Biochemist: The target is a bacterial DUF3047 domain-containing protein, possibly just one domain of it: MKACLWGLVGGLLSTLCYAQSHVELPFRVGNELGEALTLVVGVDERATERIDTLLGEQELPPMHPPRDVFHAVLRFYDSADGEWKWTYRDFRPLRQTDTFSIEYRLLVQRGSGRNIVLRWSYPLPEAIDSAVLSDRVTGSLVRIRFDGAQEGTVTNEFLEEFALRVWYRFPVTVWDAHKEPGLGAVGERAVWLYDLLGRLCWYGNHFPPAGGIPEIASGLYIGVEQHQGRWRRFLWWKP

The starting design is a 74-residue minibinder: MSRWVRLKNENGEEVLIWMNAIMKFFVQVLEKPKDGTLTPYAWYLETLEELEKKYNELIEEYKSKGFKIIKRVD

Co-folded model of the target and the binder:
Amino acid sequence: MKACLWGLVGGLLSTLCYAQSHVELPFRVGNELGEALTLVVGVDERATERIDTLLGEQELPPMHPPRDVFHAVLRFYDSADGEWKWTYRDFRPLRQTDTFSIEYRLLVQRGSGRNIVLRWSYPLPEAIDSAVLSDRVTGSLVRIRFDGAQEGTVTNEFLEEFALRVWYRFPVTVWDAHKEPGLGAVGERAVWLYDLLGRLCWYGNHFPPAGGIPEIASGLYIGVEQHQGRWRRFLWWKP
Amino acid sequence: MSRWVRLKNENGEEVLIWMNAIMKFFVQVLEKPKDGTLTPYAWYLETLEELEKKYNELIEEYKSKGFKIIKRVD
Repeated sequence: MKACLWGLVGGLLSTLCYAQSHVELPFRVGNELGEALTLVVGVDERATERIDTLLGEQELPPMHPPRDVFHAVLRFYDSADGEWKWTYRDFRPLRQTDTFSIEYRLLVQRGSGRNIVLRWSYPLPEAIDSAVLSDRVTGSLVRIRFDGAQEGTVTNEFLEEFALRVWYRFPVTVWDAHKEPGLGAVGERAVWLYDLLGRLCWYGNHFPPAGGIPEIASGLYIGVEQHQGRWRRFLWWKP
Repeated sequence: MSRWVRLKNENGEEVLIWMNAIMKFFVQVLEKPKDGTLTPYAWYLETLEELEKKYNELIEEYKSKGFKIIKRVD
């Protein structure tokens, strides 16, 4: 973060620190006959563990079209409704750590084909470190990493359900030569103020008071707040 | 109950229209251009009557665009 924070301040303002609120990983699922669908997995700060229509998610009935028709879907458990739901786009909430992984469930009906063909763009989005598709029987009958080959094939005709695990990484956005920003327990708050040179100027367990902080110089600061395991960045002006 | 129809036009584009009334009143169109990547459109309806009407309207819509029925299961 130290060099990253200075680079962010030098060329970028806190608006770019907000730019990682939505990440999409589109991929194509098809058969060897060329029939395919594009699915999207990802994370979004507005996402819930439910169907989010504002994110383009649409609930499908939990059934495929006729057997000879190619079809592919993402399946997730909606804990609020107590139901498994099918969708073409599955966005999960951002986790409260700078690295985490999420497992998505893929269901495929081959239609008239025998093989499943996966395709993806490479490199992956910056916030995604890796993505790996595996079977749900042992985890080792199929293992397809979304790498520079940009294509993978499942030839085992009996496998219809897969796990796609995606590892996310968000840049560390805090400079601290003397302490790291903590991932506090739920309900705790930590706030850091850095000057434009990246030096830590103030630390508190509350948001800076409206009247200012007498111990620091007047000017513009880059703020970082951790609250209930969530991180946000802000600009703060001391009069 | 499950019904479906496949249509194809002279450019080799295909469409599947299928409906299902077993769990919910649902109709979906899967458009298949020559490159094979399907584009889905879906509707939920409140009654079987509305579902059957929408299903038939979609069939007629694609026929008016030059698609001809190549297989049908009613």

Where do they meet?

Structural biologist: The binder's sheet lies against a proline-rich target loop, Q58 to F70, with acidic E59 and D68 flanking a largely nonpolar middle. A binder loop also pairs with the target strand carrying E35, A36 and L37, near the target's R28 and Y88. All the structures are models, so every effect on binding is a prediction, not a measurement.

Biochemist: Start with T37S. The binder's T37 hydrogen-bonds to the target's R28.

Structural biologist: It is predicted to be damaging. No reliable binding pose emerges, so there are no new contacts to interpret. Serine keeps the hydroxyl, but its smaller side chain may support this loop less well.

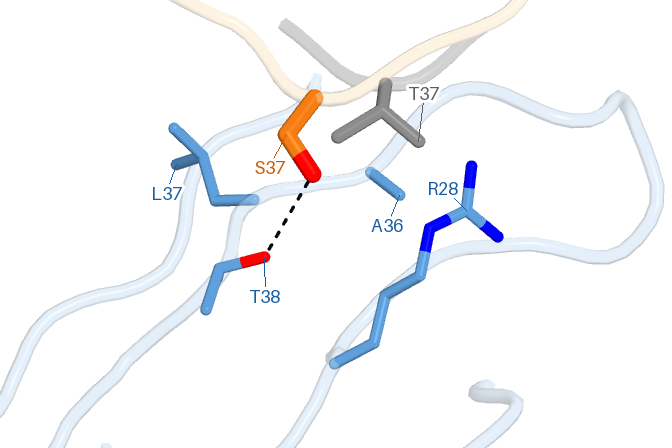
T37S near target R28, A36, L37 and T38, with the old side chain gray, the new one orange and target residues blue. Here and below, any dashes link polar atoms that lie close in one sampled model; some don't hold up in repeat predictions, and the text doesn't count them.

Biochemist: And L30Y? That leucine only grazes the target's P65, V69 and Y88.

Structural biologist: Predicted affinity falls. The tyrosine reaches target H71, but binder M23 loses target P62, and binder T37 loses its hydrogen bond to R28. The larger ring may nudge the binder out of position.

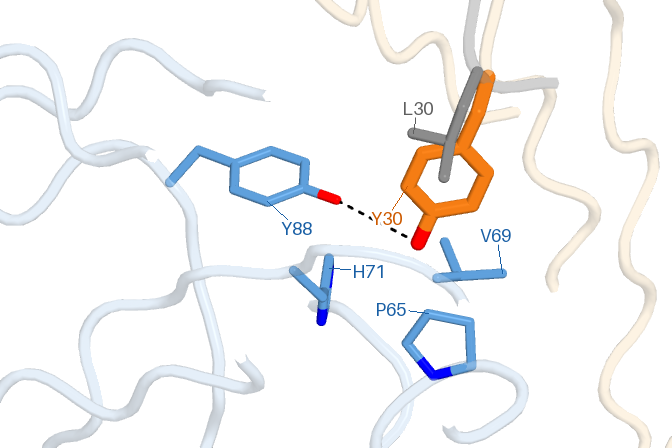
L30Y with target P65, V69, H71 and Y88.

Biochemist: Y44A removes a ring that lies against target E59 and hydrogen-bonds to its backbone.

Structural biologist: That is predicted to be tolerated. Alanine makes no lasting contact, and a few others disappear, but binder F26 picks up E59 and binder Q28 picks up P61. Those adjustments may compensate. The parent sequence stays.

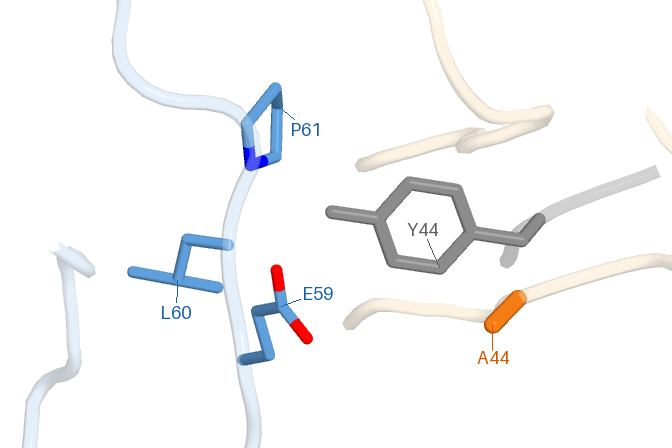
Y44A beside target E59, L60 and P61.

Biochemist: What about R6L, Y44K and I70L together? R6 forms a salt bridge with target D68, Y44 touches E59, and I70 has no stable contact.

Structural biologist: Predicted binding is about level, so none is kept. The binder adopts a different pose, with K44 pairing with D68 and neither leucine engaged. That makes it hard to judge these mutations in the original arrangement.

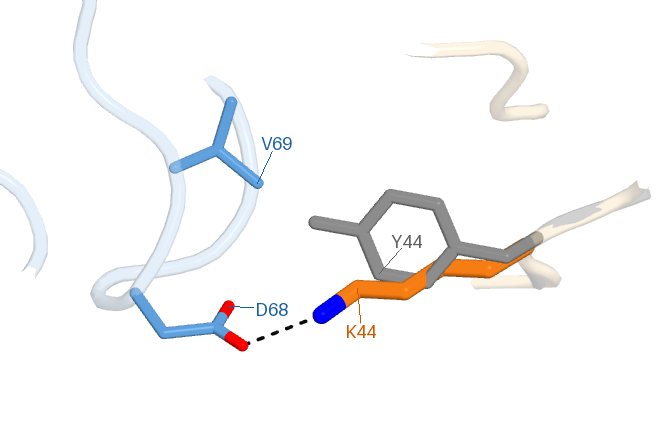
Y44K with target D68 and V69, the old binder superimposed on the new pose.

Biochemist: W4H changes the binder ring resting on target P66.

Structural biologist: It is predicted to boost binding, and it enters the parent sequence. Histidine still rests on P66, so the contacts don't explain the gain. Perhaps a smaller, more polar ring suits a spot close to acidic D68.

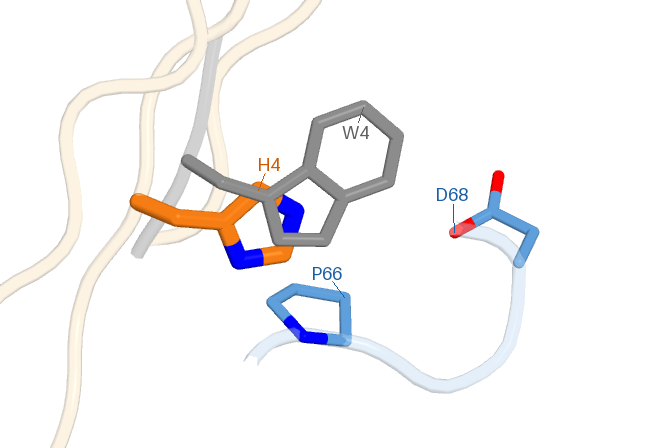
W4H near target P66 and D68.

Biochemist: How does N20L fare? The asparagine sits against target M63.

Structural biologist: This candidate is expected to be a stronger binder and becomes the parent sequence. Leucine covers both P61 and M63, although binder W18 gives up M63. A hydrocarbon side chain probably matches these nonpolar residues better than an amide does.

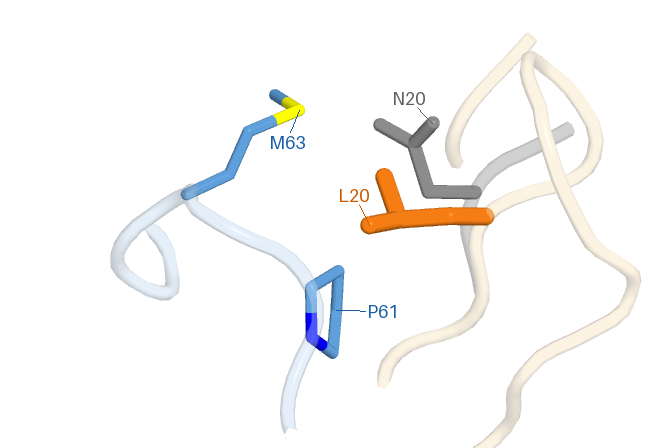
N20L against target P61 and M63.

Biochemist: Now Q28M with T37Q. The binder's Q28 hydrogen-bonds to target Y88, and its T37 to target R28.

Structural biologist: The pair is predicted to be tolerated and isn't adopted. Methionine trades its predecessor's hydrogen bond for packing on target P65 and H71. Glutamine keeps R28, adds a hydrogen bond to target T38 and touches A36. Other contacts come and go, so gains and losses may cancel.

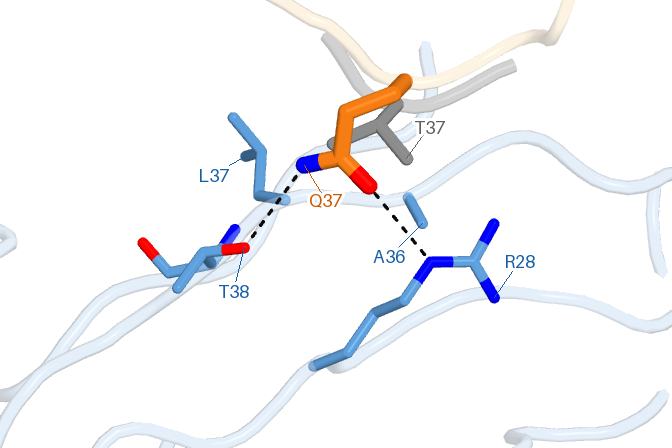
T37Q among target R28, A36, L37 and T38.

Biochemist: Take M23D with L38I. M23 touches target P62. The binder's L38 makes a backbone hydrogen bond with target A36 and leans on L37 and F70.

Structural biologist: Predicted affinity rises, and both are carried forward. Aspartate has no persistent contact. Isoleucine keeps leucine's interactions and adds packing on A36, while binder T37 gains target L37 and binder G36 loses its backbone bond to A36. Beta-branched isoleucine may favor the extended backbone needed for strand pairing, but either mutation could be responsible.

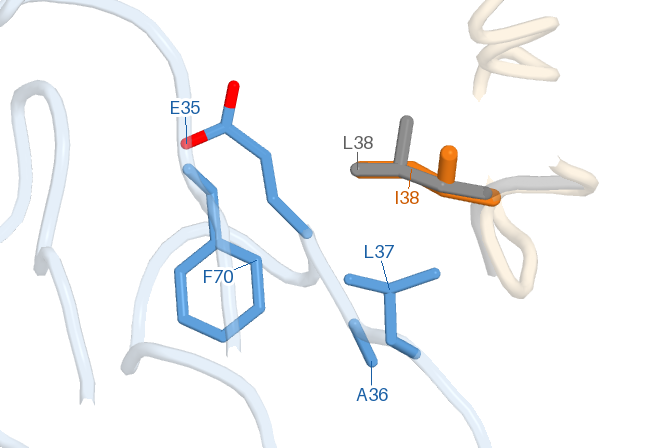
L38I with target E35, A36, L37 and F70.

Biochemist: I22G strips a side chain that just brushes target M63.

Structural biologist: Predicted binding hardly moves. Glycine makes no regular contact, suggesting that isoleucine contributes little to the interface. The parent sequence keeps I22.

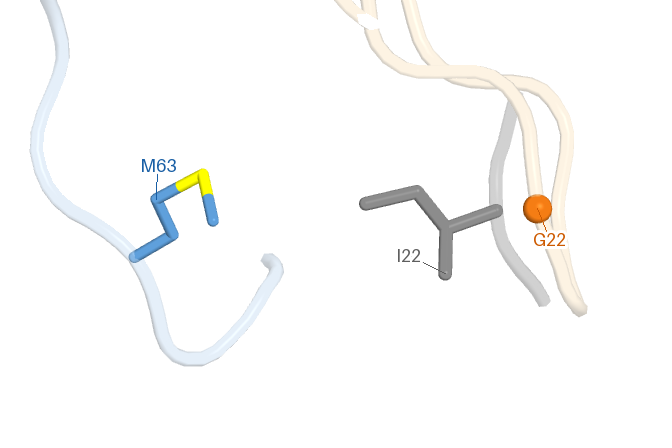
I22G near target M63.

Biochemist: And I70L alone, at a binder position with no stable target contact?

Structural biologist: It is predicted to be neutral and is left out. Leucine also stays clear of the target, as fits a conservative swap away from the site. Binder Y44 stops packing on E59, with no evident cost.

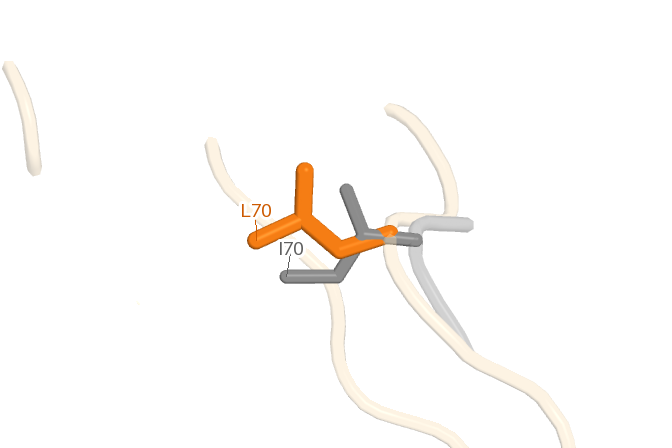
I70L, with no target residue close enough to show.

Biochemist: The binder's K71 lightly touches target D68. What does K71R do?

Structural biologist: Predicted affinity is essentially unchanged, so lysine stays. Arginine forms no lasting contact, and Y44 again loses its packing on E59. The position is probably too peripheral for a dependable salt bridge.

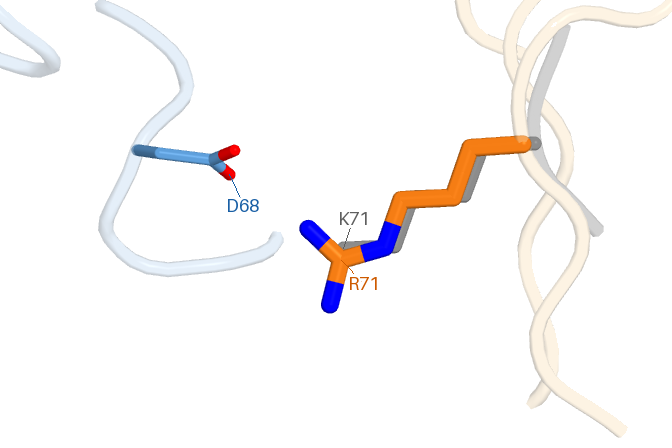
K71R near target D68.

Biochemist: Consider R6Y, L16F and L20F. In the parent sequence, R6 pairs with target D68, L16 touches V69, and L20 covers P61 and M63.

Structural biologist: The combination is predicted to be tolerated, and the parent sequence stands. Y6 hydrogen-bonds to D68 and lies against D68 and V69. F16 spans P65, P66 and V69, while F20 keeps P61 and M63. Binder W18 regains M63, but L30 loses P65. The added packing may merely offset that loss and the missing salt bridge.

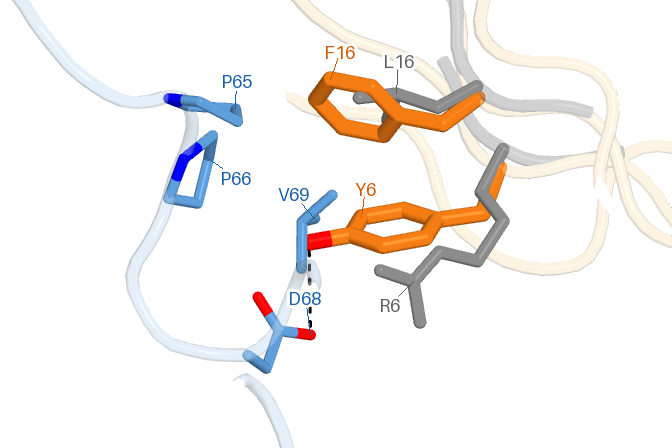
L16F and R6Y with target P65, P66, D68 and V69.

Biochemist: What about L16Q, K24Y and F26H? L16 touches target V69, K24 forms a salt bridge with E59, and F26 rests on L60 and P61.

Structural biologist: That candidate is expected to be a much weaker binder. Q16 still meets V69, Y24 moves onto P61 and P62 without the salt bridge, and H26 retains only P61. Losing a charge pair while making two hydrophobic contacts more polar could explain it, though the three effects can't be separated.

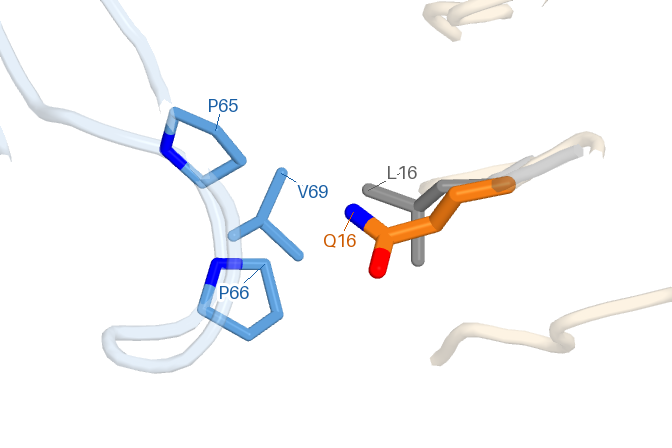
L16Q beside target P65, P66 and V69.

Biochemist: And R6Y with L20W, again replacing the partner of target D68 and the leucine over P61 and M63?

Structural biologist: This is predicted to diminish binding sharply. Y6 hydrogen-bonds to D68 and touches V69, while W20 spreads across P61, P62 and M63. Since R6Y also appears in the tolerated candidate with L16F and L20F, I suspect tryptophan is too bulky, although the absence of F16 could matter too.

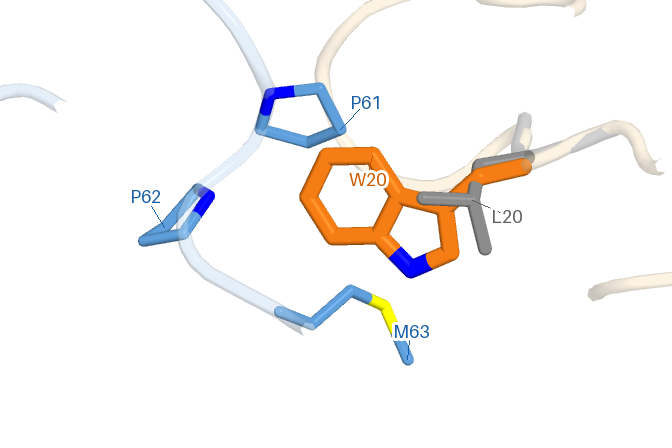
L20W against target P61, P62 and M63.

Biochemist: Then M1G, A42T and Y44K. M1 has no stable contact, A42 skims target Q58, and Y44 packs against E59 and bonds to its backbone.

Structural biologist: The set is predicted to be advantageous, and all three join the parent sequence. G1 remains unengaged. T42 makes a backbone hydrogen bond with Q58 and touches L60, while K44 lies along E59 and forms a salt bridge with it. Binder K24 also reaches target E83, though close to positively charged K85. Better charge matching plausibly helps, but no single mutation can be credited.

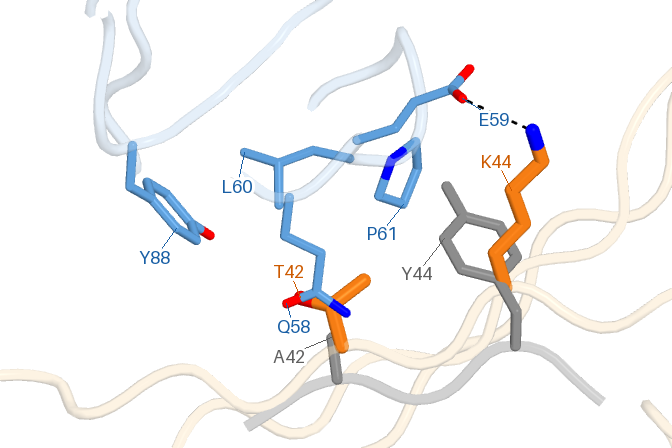
Y44K and A42T with target Q58, E59, L60, P61 and Y88.

Biochemist: T42S removes a methyl from that threonine, which contacts target Q58 and L60.

Structural biologist: It is predicted to be tolerated, and threonine is retained. Serine keeps the backbone hydrogen bond with Q58 but loses L60, which suggests that this bit of packing matters little.

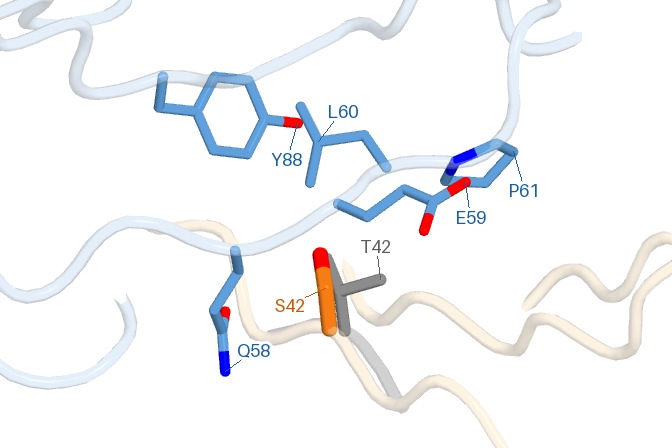
T42S with target Q58, E59, L60, P61 and Y88.

Biochemist: Which candidate comes out best overall?

Structural biologist: The one carrying M1G, W4H, N20L, M23D, L38I, A42T and Y44K. It has a confidently modeled interface and is expected to be a much stronger binder than the starting design: GSRHVRLKNENGEEVLIWMLAIDKFFVQVLEKPKDGTITPYTWKLETLEELEKKYNELIEEYKSKGFKIIKRVD

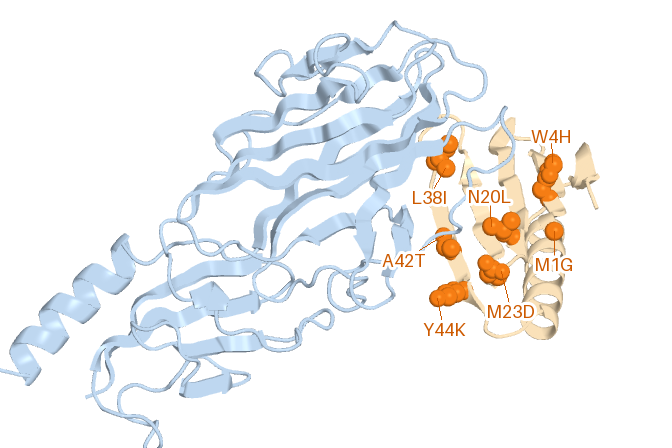
The final complex, with the target pale blue, the binder pale orange and side chains that differ from the start as orange spheres.

Biochemist: So what does this target want from a binder?

Structural biologist: The predictions favor a well-fitted hydrophobic surface over the target's P61 to V69, supplied by binder L16, W18, L20, F26 and L30. The clearest single gains come from leucine at 20 and from histidine at 4, against target P66.

Around that surface, they favor positive side chains facing acids: binder R6 at target D68, K24 at E59 and E83, K32 at E35, and K44 at E59. Positions 6 and 44 accept alternatives in some candidates, and K32 is never varied.

At the target's strand, the favored design pairs the backbone of binder I38 with A36, with its side chain on L37 and F70. Binder P40 also touches target L37, and Q28 hydrogen-bonds to Y88. Position 37 offers a polar group to target R28, from threonine or apparently glutamine, while threonine or serine serves at 42, beside target Q58.

The predictions argue against serine at 37, tyrosine at 30, probably tryptophan at 20, and the combination of L16Q, K24Y and F26H. The swaps at peripheral positions 22, 70 and 71 make little difference. Touching more of the target does not by itself raise predicted affinity, so size and polarity need to suit each spot.